# Side-chain replacements in a nanobody against Sphingomonas thioredoxin

The nanobody covered a surface of Sphingomonas thioredoxin made mostly of loops, where an exposed tryptophan and open stretches of backbone lay beside an acidic patch at the start of a helix. All structures, and the binding outcomes drawn from them, were computed rather than measured.

Target sequence: MTDLRDDEDFAALLAAAGDVPVVIDFWAPWCVPCKTMTPLAEALAADFAESTHFVKVDIDAAPELAARFGVRGVPTFLRLENGSETARLTGLTTRTRLAALFEGDAA

Starting nanobody, numbered sequentially along its chain: QVQLQESGGGLVQAGGSLRLSCAASGRTGSLKRIGWFRKAPGKEREFVAAISLYNGRTYYADSVKGRFAFSRDNAKNTVYLQMNSLKPEDTAVYYCVALMVPRMTEYGYEFTDYWGQGTQVTVSS

Backbone model:
């Protein structure tokens, strides 16, 4: 799992992903709830690796990416399809709801 | 709560310089980013510059790159914006903003922006 650092990393990800959906985990090192969610998100990413890309954004290291997507809190999980947001979950959530985000049924 | 106090605005001739200051007070331990926005009559508020207190990176709008520069005094929770080679189009009220200030909730953190009162910068031709 690799953190996106800037807009250039994001553009490269979109070019590489093509039509494959991307799930983004917006987090921070000081955010204990984020760290609670990380193992769950990484396990789901492995389960859906053939159908989704998973990346992380440290909002302290890459604040312009957080601003680009209007991130108003952490943790936030964002689903992109063809570069457009189709779903997001903000705050601690359940495995079932997060799995729906990876499946593409969260709306 | 975070309170921000701007200073350093004023009237200056084109080509001149000003240095804006922004002092933060209150619950400053959670500050992560400080920025400057400006509002000119008849225009929408626009981003000018920001600094990350996490890693010291600075960000500038294209219209001010090379002319404006951030510095900071960590001990005083104060940032400075040095504005050089000023142009009449830089005339605006400049606002200091504490960006994305986190507040703990039951389910994580929510962000709030805190705005200063603004300081007028007027650049005459």
């Amino acid at each position: 799992m690799t953190d996106l650092r800037d807009d250039e990393d994001f553009a490269a990800l979109l070019a590489a992903a093509g039509d494959v959906p991307v799930v983004i985990d917006f987090w921070a090192p000081w955010c204990v709830p984020c760290k609670t969610m990380t193992p769950l998100a990484e396990a789901l990413a492995a389960d859906f690796a053939e159908s989704t890309h998973f990346v992380k954004v440290d909002i302290d290291a890459a604040p312009e990416l957080a601003a680009r997507f209007g991130v108003r809190g952490v943790p936030t999980f964002l689903r992109l399809e063809n570069g457009s947001e189709t779903a997001r979950l903000t705050g601690l959530t359940t495995r079932t709801r997060l799995a729906a985000l990876f499946e593409g049924d969260a709306a | 709560q975070v309170q921000l106090q701007e200073s350093g605005g004023g009237l200056v001739q084109a080509g001149g310089s000003l240095r804006l200051s922004c002092a933060a007070s209150g619950r400053t331990g959670s500050l992560k980013r400080i920025g400057w926005f400006r509002k000119a009559p008849g225009k929408e508020r626009e981003f000018v510059a920001a600094i990350s207190l996490y890693n010291g990176r600075t960000y500038y709008a294209d219209s001010v790159k090379g002319r404006f520069a951030f510095s900071r005094d960590n001990a005083k929770n104060t940032v400075y914006l040095q504005m050089n080679s000023l142009k009449p189009e830089d005339t605006a009220v400049y606002y200091c903003v504490a960006l994305m200030v986190p507040r703990m909730t039951e389910y994580g953190y929510e962000f709030t922006d805190y705005w200063g009162q603004g300081t007028q910068v007027t650049v005459s031709s």

At the start, the binder's CDR3 lay against target Trp30 and hydrogen-bonded to the backbone of target Arg72, Val74 and Leu92. CDR1 and CDR2 met the patch around target Asp60 and Pro63.

## Candidate 1: Thr112Glu

Under Thr112Glu, predicted binding was about the same, and the starting design remained the running best. Neither side chain at this CDR3 position made steady contact with the target. Binder Arg33 lost its salt bridge to target Asp60, which suggested that this bridge was dispensable.

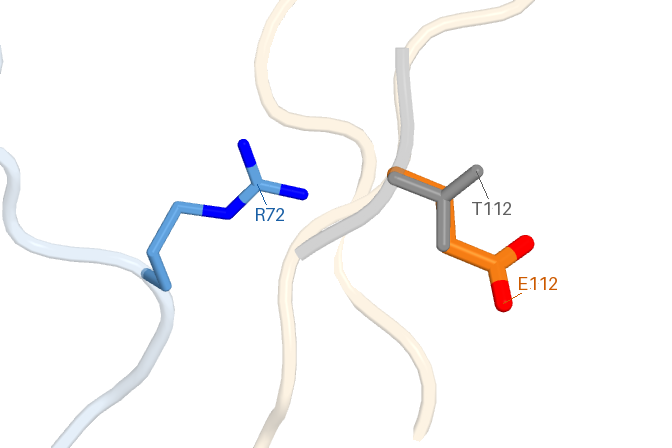
Thr112Glu near target Arg72, with the old side chain gray, the new one orange and the target blue. Throughout, dashed lines are the polar contacts of just the one model drawn; the text goes by what most predictions agree on, which may be fewer bonds.

## Candidate 2: Lys32Asn

Lys32Asn was predicted to render the binder less potent at binding than the running best. In CDR1, Lys32 had rested against target Trp30, and the variant could not be placed reliably. Asparagine may have been too short and polar to cover the indole ring as lysine's methylene chain had.

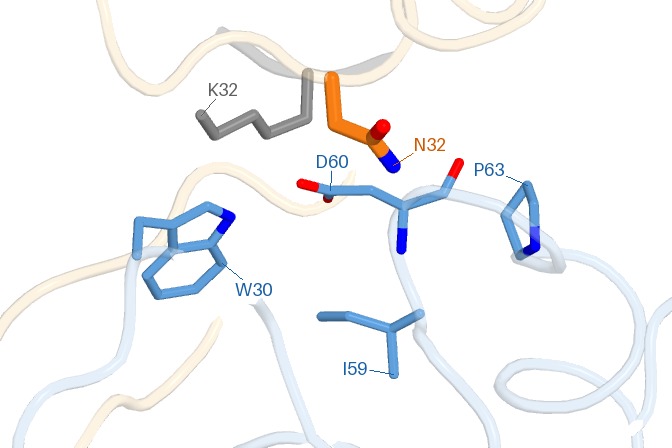
Lys32Asn with target Trp30, Ile59, Asp60 and Pro63.

## Candidate 3: Tyr59Glu and Tyr109Phe

With Tyr59Glu and Tyr109Phe, the modelled interaction suffered greatly. Tyr59 in CDR2 had lain against target Pro63 and Glu64, while Tyr109 in CDR3 had contacted target Trp30, Cys31 and Val74. No dependable arrangement emerged. A negative charge near target Glu64 or the missing hydroxyl at binder position 109 could have been responsible.

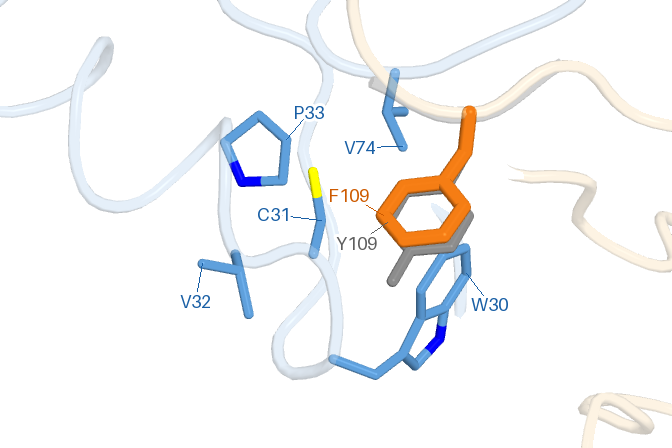
Tyr109Phe with target Trp30, Cys31, Val32, Pro33 and Val74.

## Candidate 4: Tyr107Phe and Phe111Tyr

Here is what Tyr107Phe and Phe111Tyr did: they sharply lowered predicted affinity. In CDR3, Tyr107 had bonded backbone to backbone with target Leu92, and Phe111 had nestled among target Ile59 and Val71 through Val74. The variant's position was uncertain. Burying a hydroxyl in that largely nonpolar site may have been costly, but neither replacement was tested alone.

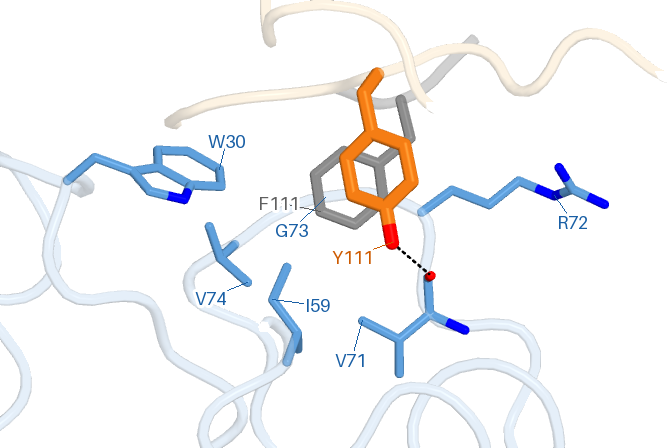
Phe111Tyr with target Trp30, Ile59 and Val71 through Val74.

## Candidate 5: Tyr54Lys

Tyr54Lys left computed binding essentially unchanged and was not kept. The CDR2 tyrosine had leaned on target Asp60, whereas lysine only grazed it and formed no salt bridge. The ring's contact therefore seemed to contribute little.

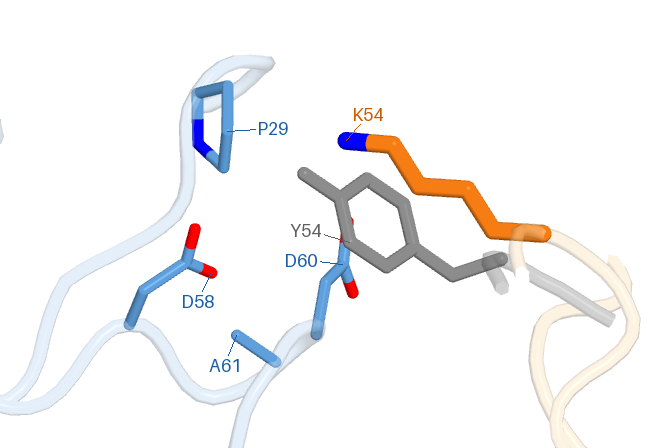
Tyr54Lys with target Pro29, Asp58, Asp60 and Ala61.

## Candidate 6: Arg33Thr and Asp113Tyr

Under Arg33Thr and Asp113Tyr, predicted binding was far worse. Arg33 in CDR1 had hydrogen-bonded to the backbone of target Ile59, paired with target Asp60 and touched target Pro63. Asp113 in CDR3 had no steady partner. The variant found no clear placement, perhaps because threonine lacked arginine's reach, although the new tyrosine could also have contributed.

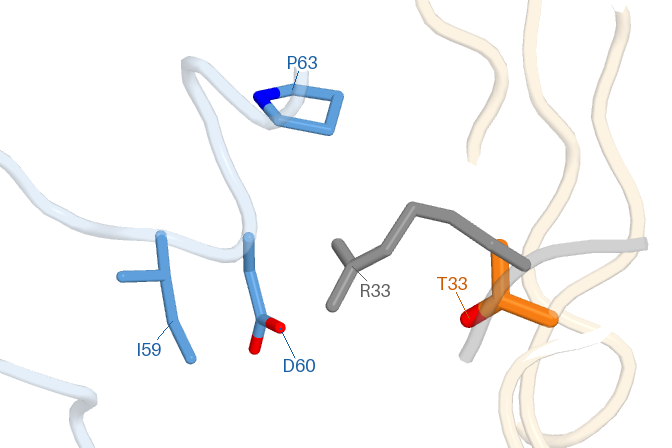
Arg33Thr with target Ile59, Asp60 and Pro63.

## Candidate 7: Tyr54Lys and Tyr109Met

Tyr54Lys with Tyr109Met was expected to make the nanobody a far less potent binder than the running best. The complex was poorly defined. Since Tyr54Lys alone had been tolerated, Tyr109Met was the likelier cause: flexible methionine probably could not stand in for a flat ring against target Trp30, Cys31 and Val74.

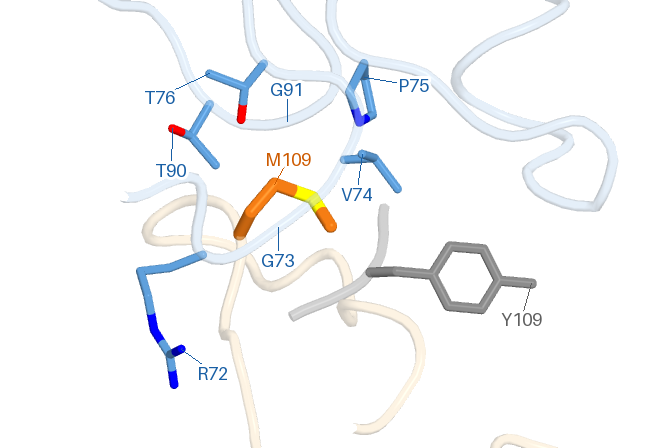
Tyr109Met, laid onto the earlier design's pose, with target Arg72 through Thr76, Thr90 and Gly91.

## Candidate 8: Asn55Phe

The computed interaction between the target and the Asn55Phe variant suffered. This CDR2 asparagine had only brushed target Asp60 and Ala61, and the variant could not be positioned with confidence. A bulky nonpolar ring may have suited that polar edge poorly.

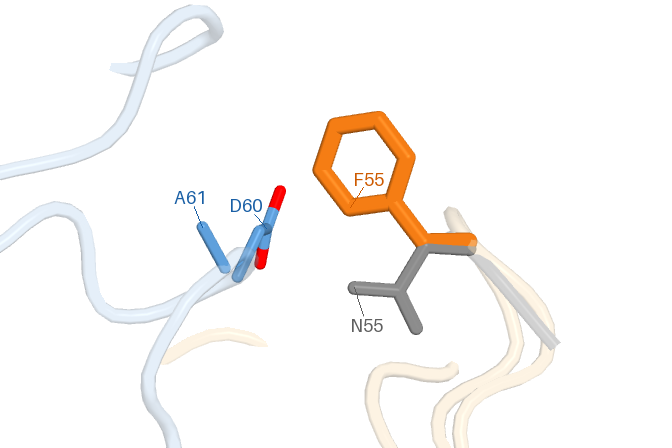
Asn55Phe, laid onto the earlier design's pose, with target Asp60 and Ala61.

## Candidate 9: Arg33Trp and Tyr54Asp

The effect of Arg33Trp with Tyr54Asp was a large drop in predicted affinity. Both original residues had contacted target Asp60, and no reliable complex was obtained. Removing a positive charge and adding a negative one beside that carboxylate plausibly caused repulsion, though tryptophan's bulk was another possible cause.

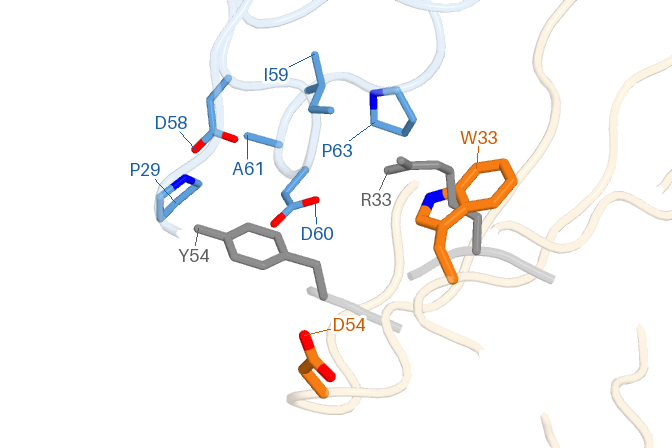
Arg33Trp and Tyr54Asp with target Pro29, Asp58 through Ala61, and Pro63.

## Candidate 10: Ser52Tyr

Ser52Tyr greatly strengthened predicted binding, and this candidate became the running best. The small CDR2 serine had scarcely reached target Asp60. Tyrosine lay against that residue and hydrogen-bonded to its backbone.

The surrounding interface shifted too. Binder framework residue Phe37 gained contact with target Ala67, and binder Phe47 with target Pro63 and Glu64. Binder Lys32 left target Trp30, while binder Arg33 lost its bridge to target Asp60 and its contact with target Pro63. The longer side chain seemed to fill a gap and settle the framework against the helix. Ser52Tyr was carried forward.

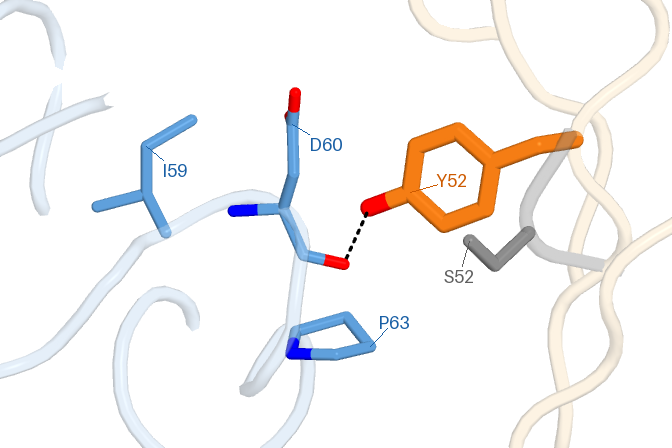
Ser52Tyr with target Ile59, Asp60 and Pro63.

## Candidate 11: Tyr59Trp and Pro102Asn

Under Tyr59Trp and Pro102Asn, modelled binding was far worse. In the running best, binder Tyr59 lay against target Ala61 and Pro63. Tryptophan instead met target Arg5 and Ala61, bonding to the latter's backbone. In CDR3, Pro102 had covered target Trp30, but asparagine made no lasting contact.

Elsewhere, binder Val101 reached target Trp30, binder Tyr109 bonded to the backbone of target Val32, and binder Asp62 moved away from the like charge of target Glu8. These gains apparently did not offset the losses, which included the salt bridge from binder Lys32 to target Asp60 and the contact of binder Phe37 with target Ala67. Neither replacement could be blamed alone.

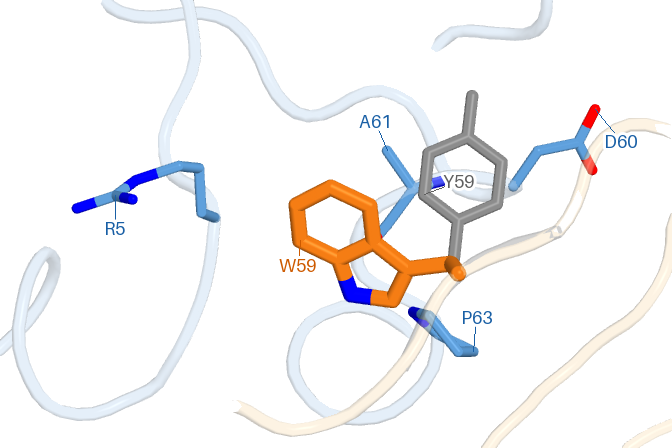
Tyr59Trp, with the old binder laid onto the new pose, beside target Arg5, Asp60, Ala61 and Pro63.

## Candidate 12: Tyr59Ile

Tyr59Ile was predicted to leave the binder less potent at binding than the running best. Isoleucine only skimmed target Asp60, Ala61 and Pro63, and a salt bridge between binder Asp113 and target Arg72 disappeared. The shorter, branched side chain probably could not reproduce the ring's broad contact with proline.

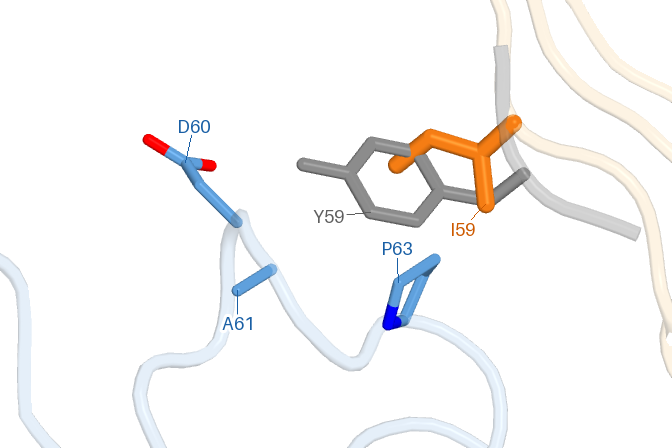
Tyr59Ile with target Asp60, Ala61 and Pro63.

## Candidate 13: Lys32Ile

The predicted interaction between the target and the Lys32Ile variant suffered badly. Binder Lys32 now paired with target Asp60, which isoleucine could not do, and the variant had no well-defined placement. Together with Lys32Asn, this suggested that lysine's length mattered in both settings, and its charge at least in this one.

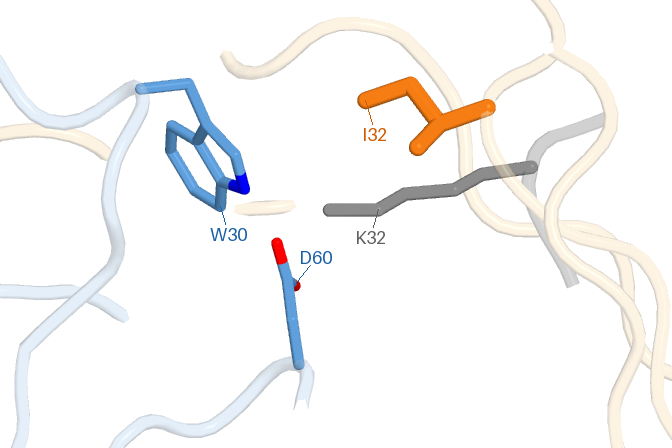
Lys32Ile with target Trp30 and Asp60.

## Candidate 14: Glu110Gln

Here is what Glu110Gln did: it lowered computed affinity steeply. The CDR3 glutamate had made only glancing contact with target Arg72 and Gly73, and the variant's arrangement was unresolved. Those contacts did not explain so large a loss. Because glutamine is similar in shape but neutral, longer-range attraction to target Arg72 may have mattered.

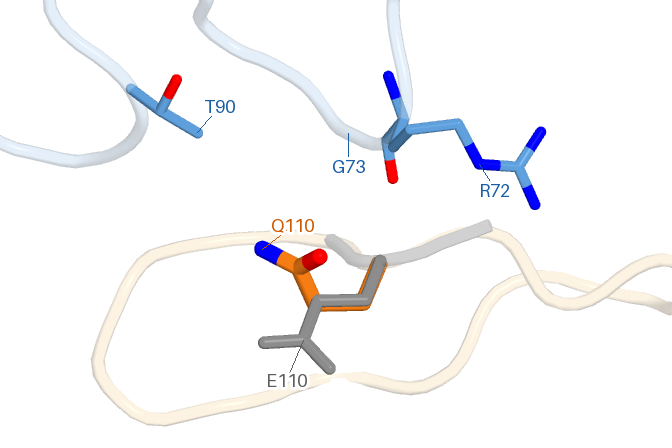
Glu110Gln with target Arg72, Gly73 and Thr90.

## Candidate 15: Gly108Asp and Phe111Tyr

Gly108Asp with Phe111Tyr greatly weakened predicted binding. Gly108 in CDR3 had lightly touched target Pro33, Val74 and Pro75, a nonpolar setting probably ill suited to aspartate. No trustworthy complex emerged. Phe111Tyr had now appeared in two unfavorable pairs, which cast suspicion on it without isolating its effect.

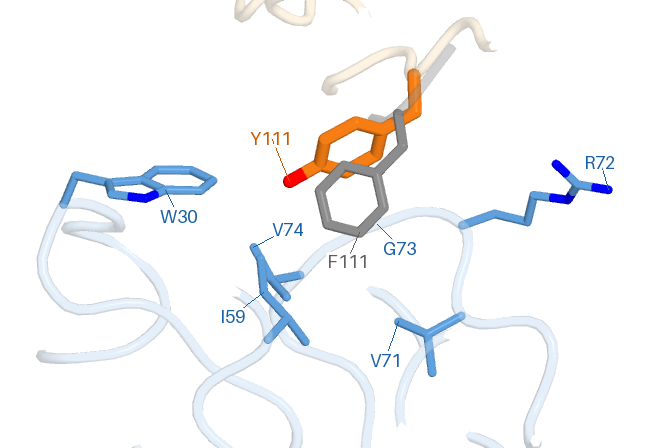
Phe111Tyr, laid onto the earlier design's pose, with target Trp30, Ile59 and Val71 through Val74.

## Candidate 16: Tyr107Asp and Glu110Pro

Under Tyr107Asp and Glu110Pro, expected binding was far worse. Binder Tyr107 had rested on target Gly91 and Leu92, and the variant could not be placed securely. Aspartate removed that ring, while proline removed a charge and constrained the CDR3 backbone. Either could have disturbed the loop's pairing with the target.

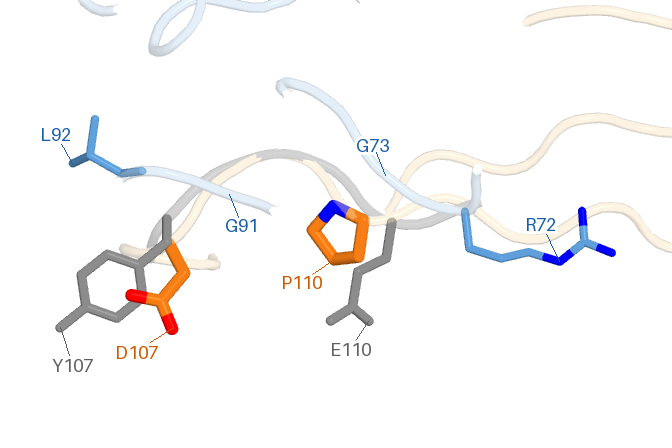
Tyr107Asp and Glu110Pro with target Arg72, Gly73, Gly91 and Leu92.

## Candidate 17: Leu31Ile and Met104Glu

Leu31Ile with Met104Glu was predicted to render the binder more potent at binding than the running best, and both were kept. Neither position 31 in CDR1 nor position 104 in CDR3 touched the target steadily, before or after. The contacts did not explain the gain, and neither replacement could be credited alone.

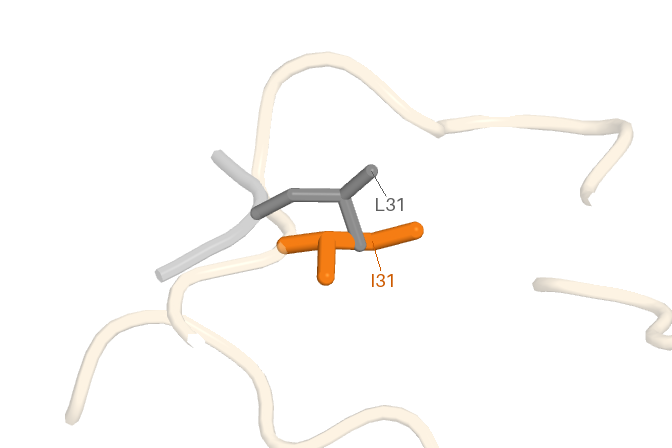
Leu31Ile, with no target residue close enough to be drawn.

## The resulting design

Candidate 17 was the overall best. It carried Leu31Ile, Ser52Tyr and Met104Glu, had a confidently modelled interface, and was predicted to bind far better than the starting design.

Final sequence: QVQLQESGGGLVQAGGSLRLSCAASGRTGSIKRIGWFRKAPGKEREFVAAIYLYNGRTYYADSVKGRFAFSRDNAKNTVYLQMNSLKPEDTAVYYCVALMVPRETEYGYEFTDYWGQGTQVTVSS

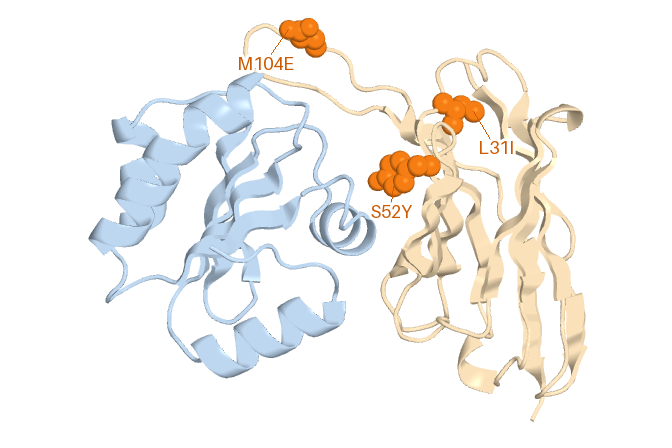
The whole final complex, with the target pale blue, the binder pale orange and the side chains that differ from the start as orange spheres.

## What this target wanted from a binder

In CDR3, the predictions favored aromatic residues that combined side-chain contact with backbone hydrogen bonds: Tyr107 at target Gly91 and Leu92, Tyr109 at target Trp30, Cys31 and Val74, and Phe111 among target Ile59 and Val71 through Val74. Binder Pro102 also covered target Trp30. These positions were changed only in pairs, so their individual requirements remained less certain than the preference for glutamate over glutamine at binder position 110.

Around target Asp60, the predictions favored a long, positive side chain at binder position 32 and a tyrosine at position 52 that could reach the target backbone, the largest gain seen. Along the adjoining helix, they favored binder Tyr59, accompanied by Arg33 and the framework rings of Phe37 and Phe47. Binder Ile31 and Glu104 were favored as a pair, and positions 54 and 112 tolerated lysine and glutamate, respectively.

The predictions argued against shorter, neutral side chains at binder position 32, phenylalanine at 55, and loss of the ring at 59 or, probably, 109. They also advised caution with seemingly conservative replacements from binder Tyr107 to Phe111, since every candidate that altered this stretch was computed to bind far worse.